A valine on an exposed strand of SbnB, a bacterial 2,3-diaminopropionate biosynthesis protein, sat at the heart of this binding site. An 86-residue minibinder paired with its backbone and gathered phenylalanine, asparagine and leucine side chains around it. Every structure and binding outcome described here was computed, not measured.

Target sequence: MSSPGTETSLEHAIRQSDVIVFATTAASPHLHDPEWFSHCPVVLHLSLRDLAPSIVQASCNVVDDIDHCLRAMTSLHLTEVATGHRRFVRTSLPHLLCGGELPARDRPIVFSPFGLGILDIAVGHWVYERLADRQAPVPRFYFDLQRA

Starting binder: GSVRNYFFAFETEDGNELRIDLKVEYEEDEDGKEKVIDLDAIAAFKNSKNLEINLEYAAQFIDFVEDLSEEDFDEDIEEKLKEFFS

This is the structural model for those sequences.
């Protein structure tokens, strides 16, 4: 354990981060405060229902399939039920991949794919179009699976 | 099954900070070994000047989580994570 006061809460980590990934089996939303996301991060919401409607409404929501994302008790579905509308869904991954306009960075951008591994491709394309410099490579790790 | 919670914080050589909250549910198999039956992950990446790099780390983390859920799990998850990000 490092020096006192170095342990970071989930809230603090989210508030300090540019990219947040949720990959949980939560049965109901467990993040409720949109102020945690007021710095407008990119959120990869790979699980169904981590974010409460208050956060969804404050975000630019990008989905892979509008009909699928609004049927499975996802955070998006819960938000539609709570609000009576779908205006919080701004665009779709297929639309962006076909050259559609990228969302502004004036609110959190939440990617909420459903049922497909398309997210990695869409994220890569989005990054490519937003970043000019491809000369800053990320270290690549090879994880060797070891059996006991 | 039993549940264990892991909290990891890493700092890469280029100054990126990464936090991983990992919740692992185990169940004993017929041989008495613990097997992973469920895995929840939350990852947070800090480095606003290197969005592409953070998204590459996110993609690598997603791959790691998928691989981990398909293995016989043992209690050295911290070492696996350290090796993954070293």
């Amino acid at each position: 354990m490092s020096s006192p006061g170095t342990e970071t809460s989930l809230e603090h980590a989210i508030r300090q981060s540019d990219v947040i990934v949720f990959a949980t089996t939560a049965a109901s939303p467990h993040l409720h405060d949109p102020e945690w996301f007021s710095h407008c991060p990119v959120v990869l919401h790979l699980s169904l229902r981590d974010l409460a409607p208050s956060i969804v409404q404050a975000s630019c929501n990008v989905v892979d399939d509008i009909d699928h994302c609004l049927r499975a008790m996802t955070s998006l579905h819960l938000t539609e039920v709570a609000t009576g509308h779908r205006r919080f869904v701004r665009t779709s991954l297929p639309h962006l991949l076909c050259g559609g306009e990228l969302p502004a960075r004036d609110r959190p951008i939440v990617f909420s794919p459903f049922g497909l591994g398309i997210l990695d491709i869409a994220v890569g394309h989005w990054v490519y179009e937003r970043l000019a410099d491809r000369q800053a490579p990320v270290p690549r790790f090879y994880f060797d699976l070891q059996r006991a | 099954g039993s549940v264990r919670n892991y909290f990891f914080a890493f700092e890469t050589e280029d100054g990126n900070e990464l936090r991983i909250d990992l919740k692992v549910e185990y169940e004993e198999d017929e041989d008495g070994k613990e097997k992973v039956i469920d895995l929840d992950a939350i990852a947070a990446f800090k480095n606003s000047k290197n969005l592409e790099i953070n998204l590459e780390y996110a993609a690598q983390f997603i791959d790691f989580v998928e691989d981990l859920s398909e293995e016989d799990f043992d209690e050295d998850i911290e070492e696996k994570l350290k090796e993954f990000f070293s």

The binder's third strand ran along the target's, with backbone hydrogen bonds from Ala41, Ala43 and Phe45 to target Ala23, Val21, Asp18 and that valine, Val19. The binder's helix covered one face of this pairing, while its second strand met the target helix carrying Ala13. Each step made replacements in the incumbent, the best binder so far.

## Step 1: Positions 9 and 19

The binder received threonine in place of Ala9, which had no steady contact, and tryptophan in place of Arg19, which hydrogen-bonded to the backbone of target Thr8 and Ser9 and lay against Ser9 and Ala13. The pair was predicted to be advantageous and was kept.

Trp19 retained the bond to target Thr8 and rested on Thr8, Leu10 and Ala13, while binder Leu51 gained contact with target Val42. Thr9 only grazed target Met1. A broad ring plausibly suited this partly nonpolar patch, though neither replacement was tested alone.

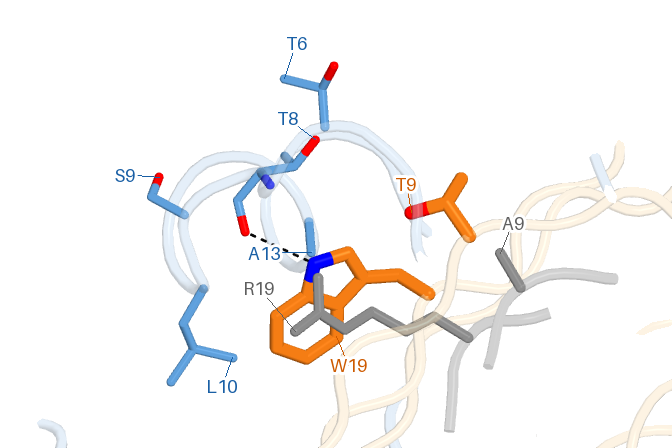
Tryptophan in place of Arg19 and threonine in place of Ala9, with old side chains gray, new ones orange and target residues, including Thr8, Leu10 and Ala13, blue. In every panel, a dashed line is a polar contact in that particular model; some don't hold up in repeat predictions, and the text doesn't count them.

## Step 2: Positions 42 and 54

Next came leucine in place of Ile42, which nestled among target Leu10, Phe22 and Thr24, and methionine in place of Asn54, which hydrogen-bonded to target Asp18 and touched Val19. This was predicted to be severely damaging.

No reliable complex emerged. Leucine favors strands less than isoleucine does, and methionine cannot reproduce asparagine's hydrogen bonding, so either could have been responsible.

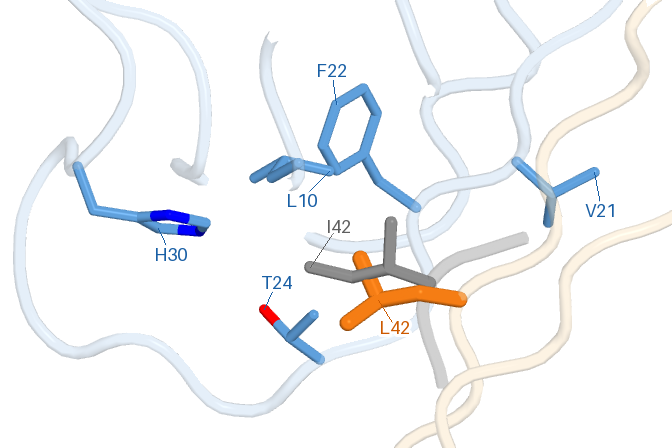
Leucine in place of Ile42, overlaid on the earlier pose near target Leu10, Phe22 and Thr24.

## Step 3: Positions 18, 44 and 51

This step put valine in place of Leu18, serine in place of Ala44 and isoleucine in place of Leu51. Leu18 had no steady partner, Ala44 touched target Ala13, and Leu51 met target Asp18 and Val42. The combination was predicted to be damaging.

The binder shifted, and its Trp19 lost target Leu10 and the bond to Thr8. Ile51 traded target Val42 for Val19, while Val18 stayed out of contact. Ser44 still met target Ala13, where its hydroxyl may have been unwelcome.

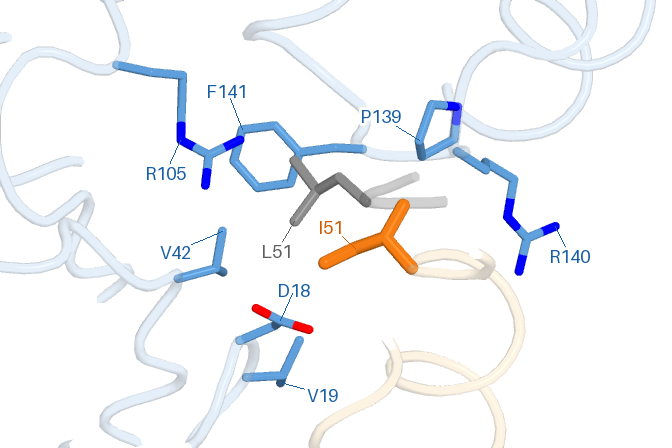
Isoleucine in place of Leu51, with target Asp18, Val19 and Val42.

## Step 4: Position 66

The binder's helix took leucine in place of Glu66, which made no lasting target contact. The replacement was predicted to be tolerated, leaving the incumbent unchanged.

Leu66 reached target Ile118, but an extra hydrophobic contact at the rim apparently added little.

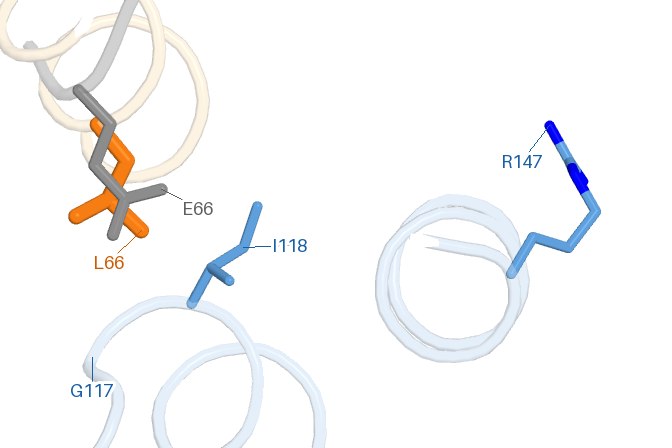
Leucine in place of Glu66, near target Ile118.

## Step 5: Positions 45, 58 and 66

Glutamine in place of Phe45 came with histidine in place of Ala58 and asparagine in place of Glu66. Phe45 paired with the target strand and covered its Val19, Ala58 brushed target Val19, Val21 and Leu44, and Glu66 was free. Together they were predicted to be heavily damaging.

The binder could not be placed with confidence. Lost aromatic cover or crowding at position 58 could explain this.

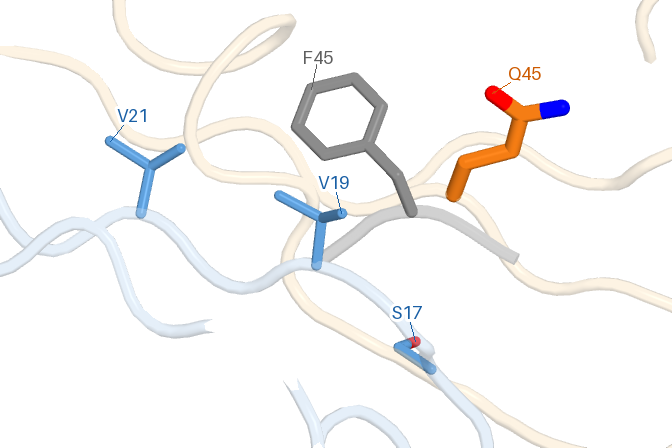
Glutamine in place of Phe45, overlaid on the earlier pose beside target Ser17, Val19 and Val21.

## Step 6: Positions 21, 51 and 55

The replacements were phenylalanine in place of Asp21, isoleucine in place of Leu51 and phenylalanine in place of Leu55. Asp21 had no steady contact, Leu51 touched target Asp18 and Val42, and Leu55 touched target Val19 and Tyr128. Predicted to be advantageous, this trio became the new incumbent.

In a shifted pose, Phe21 covered target Ser9, Leu10 and Ala13, and Ile51 met target Asp18, Val19 and Tyr128. Phe55 bridged the target's strand residues Val19 and Val42 and its helical Gly124, His125 and Tyr128. Binder Trp19 gave up target Leu10 and the Thr8 bond for Gln16, and Phe45 gained a backbone hydrogen bond to target Ser17. The rings probably buried more nonpolar surface on both faces of the sheet, although the credit cannot be divided.

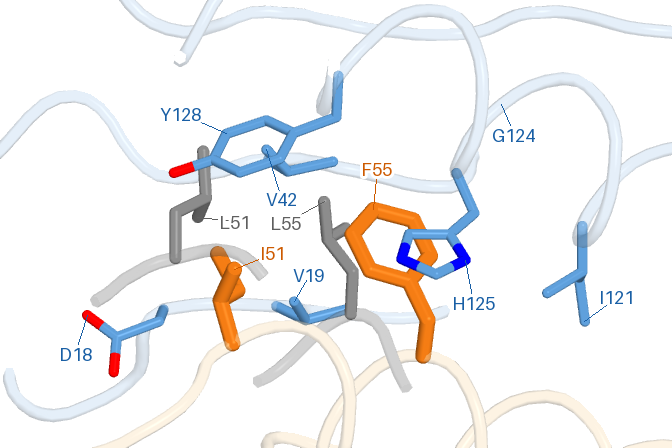
Phenylalanine in place of Leu55 and isoleucine in place of Leu51, with target Val19, Val42, His125 and Tyr128.

## Step 7: Positions 19 and 55

Leucine went in place of Trp19, which lay on target Ala13 and Gln16, and arginine in place of Phe55, which sat between target Val19, Val42 and the Tyr128 helix. The result was predicted to be strongly damaging.

There was no trustworthy pose to inspect. A charge in the largely hydrophobic pocket is the likelier cause, but the leucine may have contributed.

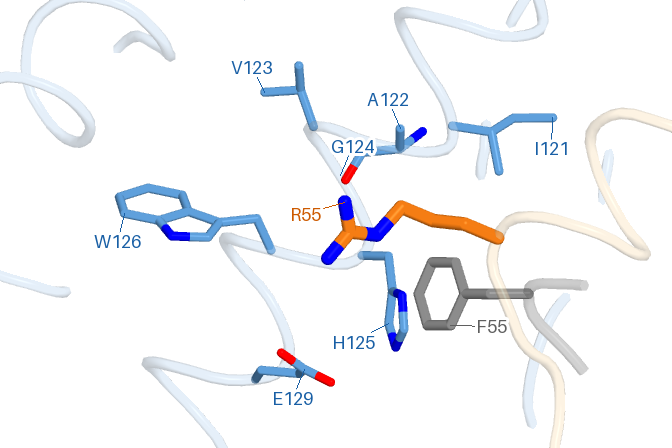
Arginine in place of Phe55, overlaid on the earlier pose near target Ile121, Gly124 and His125.

## Step 8: Positions 8, 44 and 45

This variant carried methionine in place of Phe8, arginine in place of Ala44 and tryptophan in place of Phe45. Phe8 lacked steady contacts, Ala44 faced target Ala13, and Phe45 bonded to target Ser17, Asp18 and Val19. The set was predicted to be severely damaging.

The binder docked differently, with Met8 on target Val21, Arg44 bonded to the backbone of target Thr8, and Trp45 out of steady contact. Larger side chains may have prevented the original strand pairing.

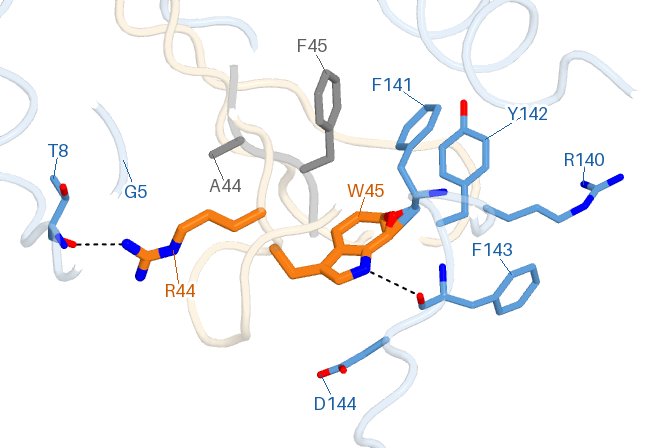
Tryptophan in place of Phe45 and arginine in place of Ala44, with the old binder overlaid on the new pose and target Thr8, Phe141 and Tyr142 drawn.

## Step 9: Position 44

Serine in place of Ala44, the neighbor of target Ala13, was now tried alone. It was predicted to be highly damaging.

One added hydroxyl left no credible complex. It probably could not find a hydrogen-bond partner in this snug spot, which may also help explain step 3.

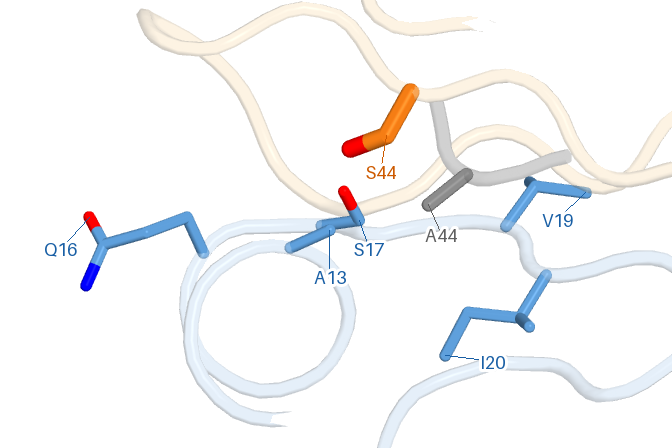
Serine in place of Ala44, overlaid on the earlier pose near target Ala13, Ser17 and Ile20.

## Step 10: Positions 11, 45 and 62

Isoleucine in place of Glu11 accompanied tryptophan in place of Phe45 and leucine in place of Ile62. Glu11 had no steady partner, Phe45 covered target Val19, and Ile62 touched target Val21, Leu46 and Ile121. These replacements were predicted to be very damaging.

The binder's placement was uncertain. Every variant lacking Phe45 had fared badly, suggesting a close fit there, though each carried other changes.

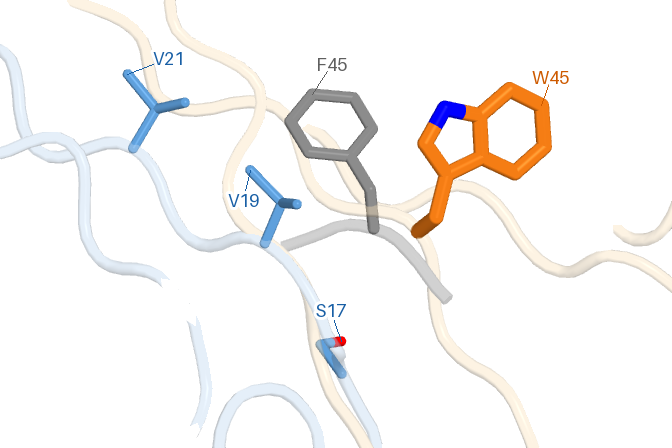
Tryptophan in place of Phe45, overlaid on the earlier pose beside target Ser17, Val19 and Val21.

## Step 11: Positions 41, 44 and 58

The binder took serine in place of Ala41, leucine in place of Ala44 and arginine in place of Ala58. These alanines had, respectively, paired with target Ala23, touched Ala13, and skimmed Val21, Leu44 and Ile121. The change was predicted to be strongly damaging.

Ser41 kept the pairing, Leu44 reached target Ala13, Ile14, Ser17 and Ile20, and Arg58 lay on target Val21 and Ile121. However, binder Ile42, Phe45 and Ile51 lost target Thr24, Ser17 and Asp18, respectively. Crowding, or a charge against nonpolar residues, may have outweighed the added contacts.

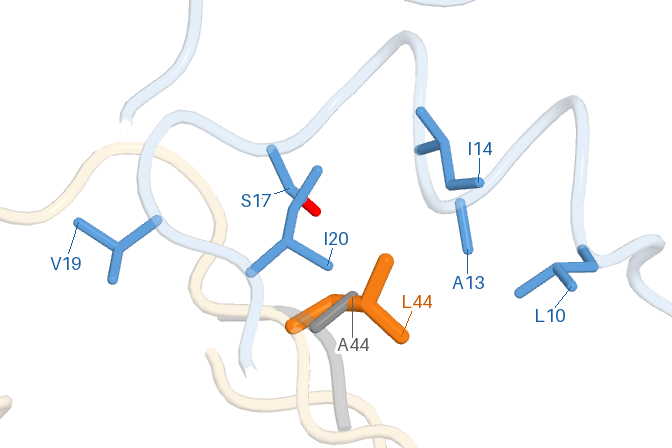
Leucine in place of Ala44, among target Ala13, Ile14, Ser17 and Ile20.

## Step 12: Position 43

Glycine went in place of Ala43, whose backbone paired with target Val21. The prediction was that this would be severely damaging.

No dependable pose remained. Glycine can form the same backbone bonds, so its flexibility, which tends to destabilize strands, was the likely problem.

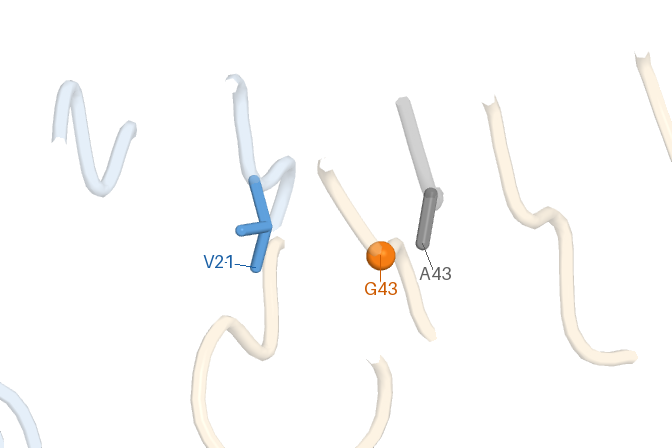
Glycine in place of Ala43, overlaid on the earlier pose opposite target Val21.

## Step 13: Positions 19 and 41

Asparagine in place of Trp19, which touched target Ala13 and Gln16, was combined with tryptophan in place of Ala41, the backbone partner of target Ala23. The pair was predicted to be tolerated but did not displace the incumbent.

Trp41 kept the pairing and leaned on target Val21 and Ala23, while Asn19 held only target Ala13. Binder Ile62 lost target Val21 and Leu46, and the bond to target Ser17 disappeared. Gains and losses may have cancelled.

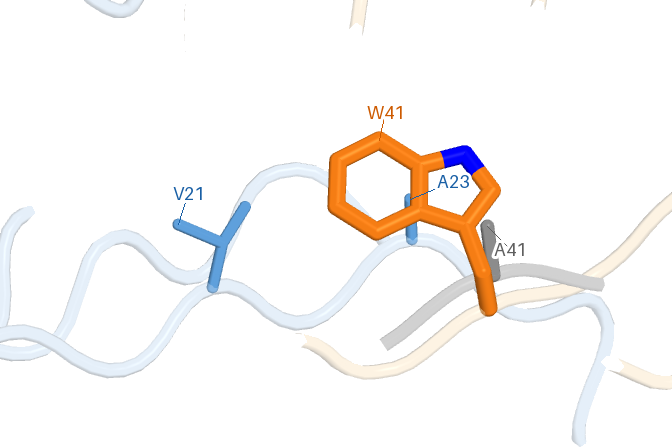
Tryptophan in place of Ala41 near target Val21 and Ala23, with the old binder overlaid on the new pose.

## Step 14: Position 19

Tyrosine in place of Trp19 changed the ring lying on target Ala13 and Gln16. The effect was predicted to be neutral, so tryptophan stayed.

Tyr19 touched target Thr8 and Ala13, while binder Phe45, Ile51 and Ile62 lost target Ser17, Asp18 and Val21, respectively. Position 19 seemed permissive, perhaps because binder Phe21 now covered the same helix.

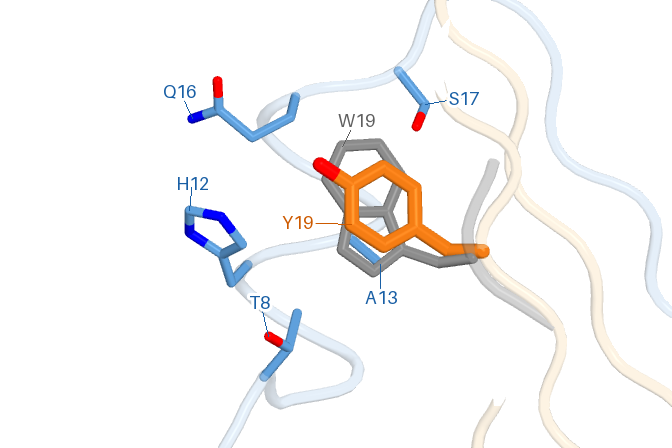
Tyrosine in place of Trp19, near target Thr8, Ala13 and Gln16.

## Step 15: Positions 7 and 59

This step put asparagine in place of Phe7, which had no steady contact, and tryptophan in place of Ala59, which touched target Ile121. The variant was predicted to be tolerated, and the incumbent stood.

Asn7 bonded to the backbone of target Thr8 and Trp59 met target Ala122, but binder Phe55 lost target Gly124, possibly an even trade.

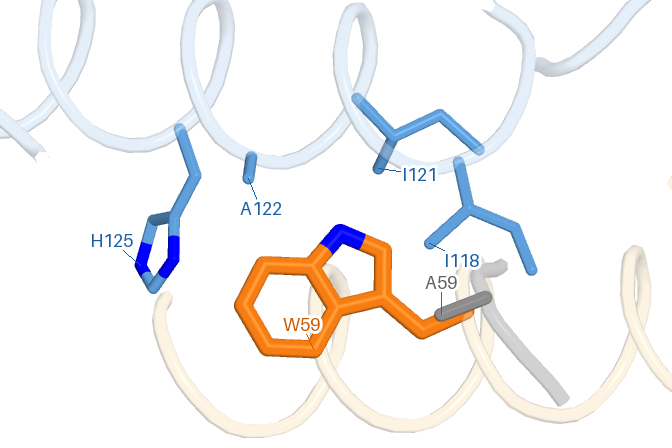
Tryptophan in place of Ala59, beside target Ile121, Ala122 and His125.

## Step 16: Position 46

Arginine went in place of Lys46, which rested against target Gln16. This replacement was predicted to be advantageous and was carried forward.

Arg46 still touched target Gln16. The backbone of binder Ser48 gained a hydrogen bond to target Asp18, while Phe45 lost target Ser17 and Ile51 lost target Asp18. The adjoining loop may have settled more favorably, but the contacts do not clearly explain the gain.

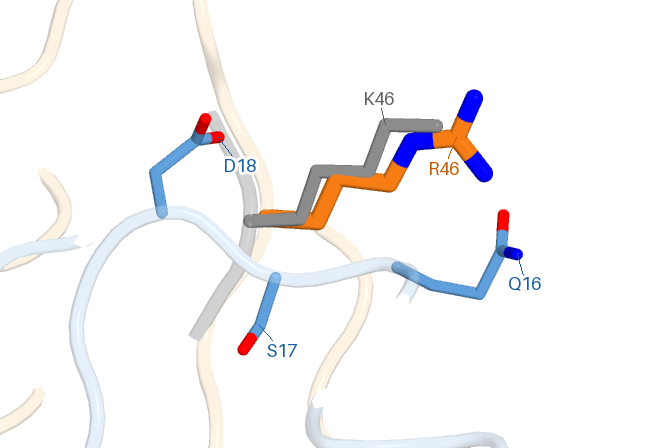
Arginine in place of Lys46, near target Gln16, Ser17 and Asp18.

## What SbnB wants from a binder

The step 16 design was the best overall, predicted to be far better than the start. It carried Thr9, Trp19, Phe21, Arg46, Ile51 and Phe55.

Final binder: GSVRNYFFTFETEDGNELWIFLKVEYEEDEDGKEKVIDLDAIAAFRNSKNIEINFEYAAQFIDFVEDLSEEDFDEDIEEKLKEFFS

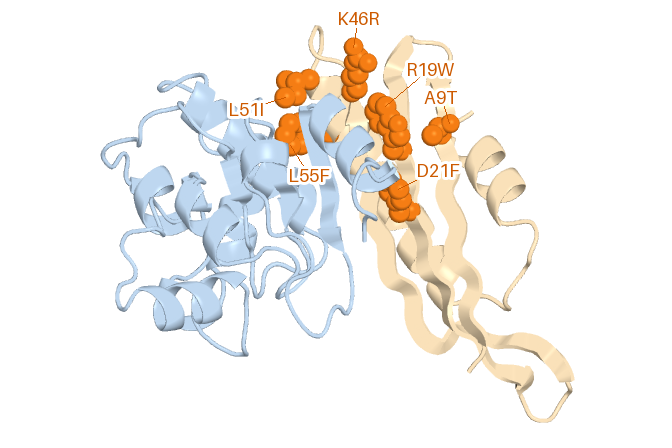
The final complex, with the target pale blue, the binder pale orange and side chains that differ from the start as orange spheres.

The predictions favor a firm strand at binder positions 41 to 45, paired with the target from Asp18 to Ala23. The clearest evidence is for keeping alanine over glycine at 43 and over serine at 44. Ile42 and Phe45 also appear worth keeping, though they were only changed in combination, and arginine is preferred to lysine at 46.

Around that strand, the models favor hydrophobic cover: binder Phe21 on target Leu10 and Ala13, binder Ile51 and Phe55 around target Val19 and Tyr128, and binder Ile62 on target Val21, Leu46 and Ile121. Binder positions 19, 41, 59 and 66 allow some variety in side chain. The combined replacements suggest avoiding bulk at 44 and 58 and charge at 55, and extra contacts alone do not ensure better predicted binding.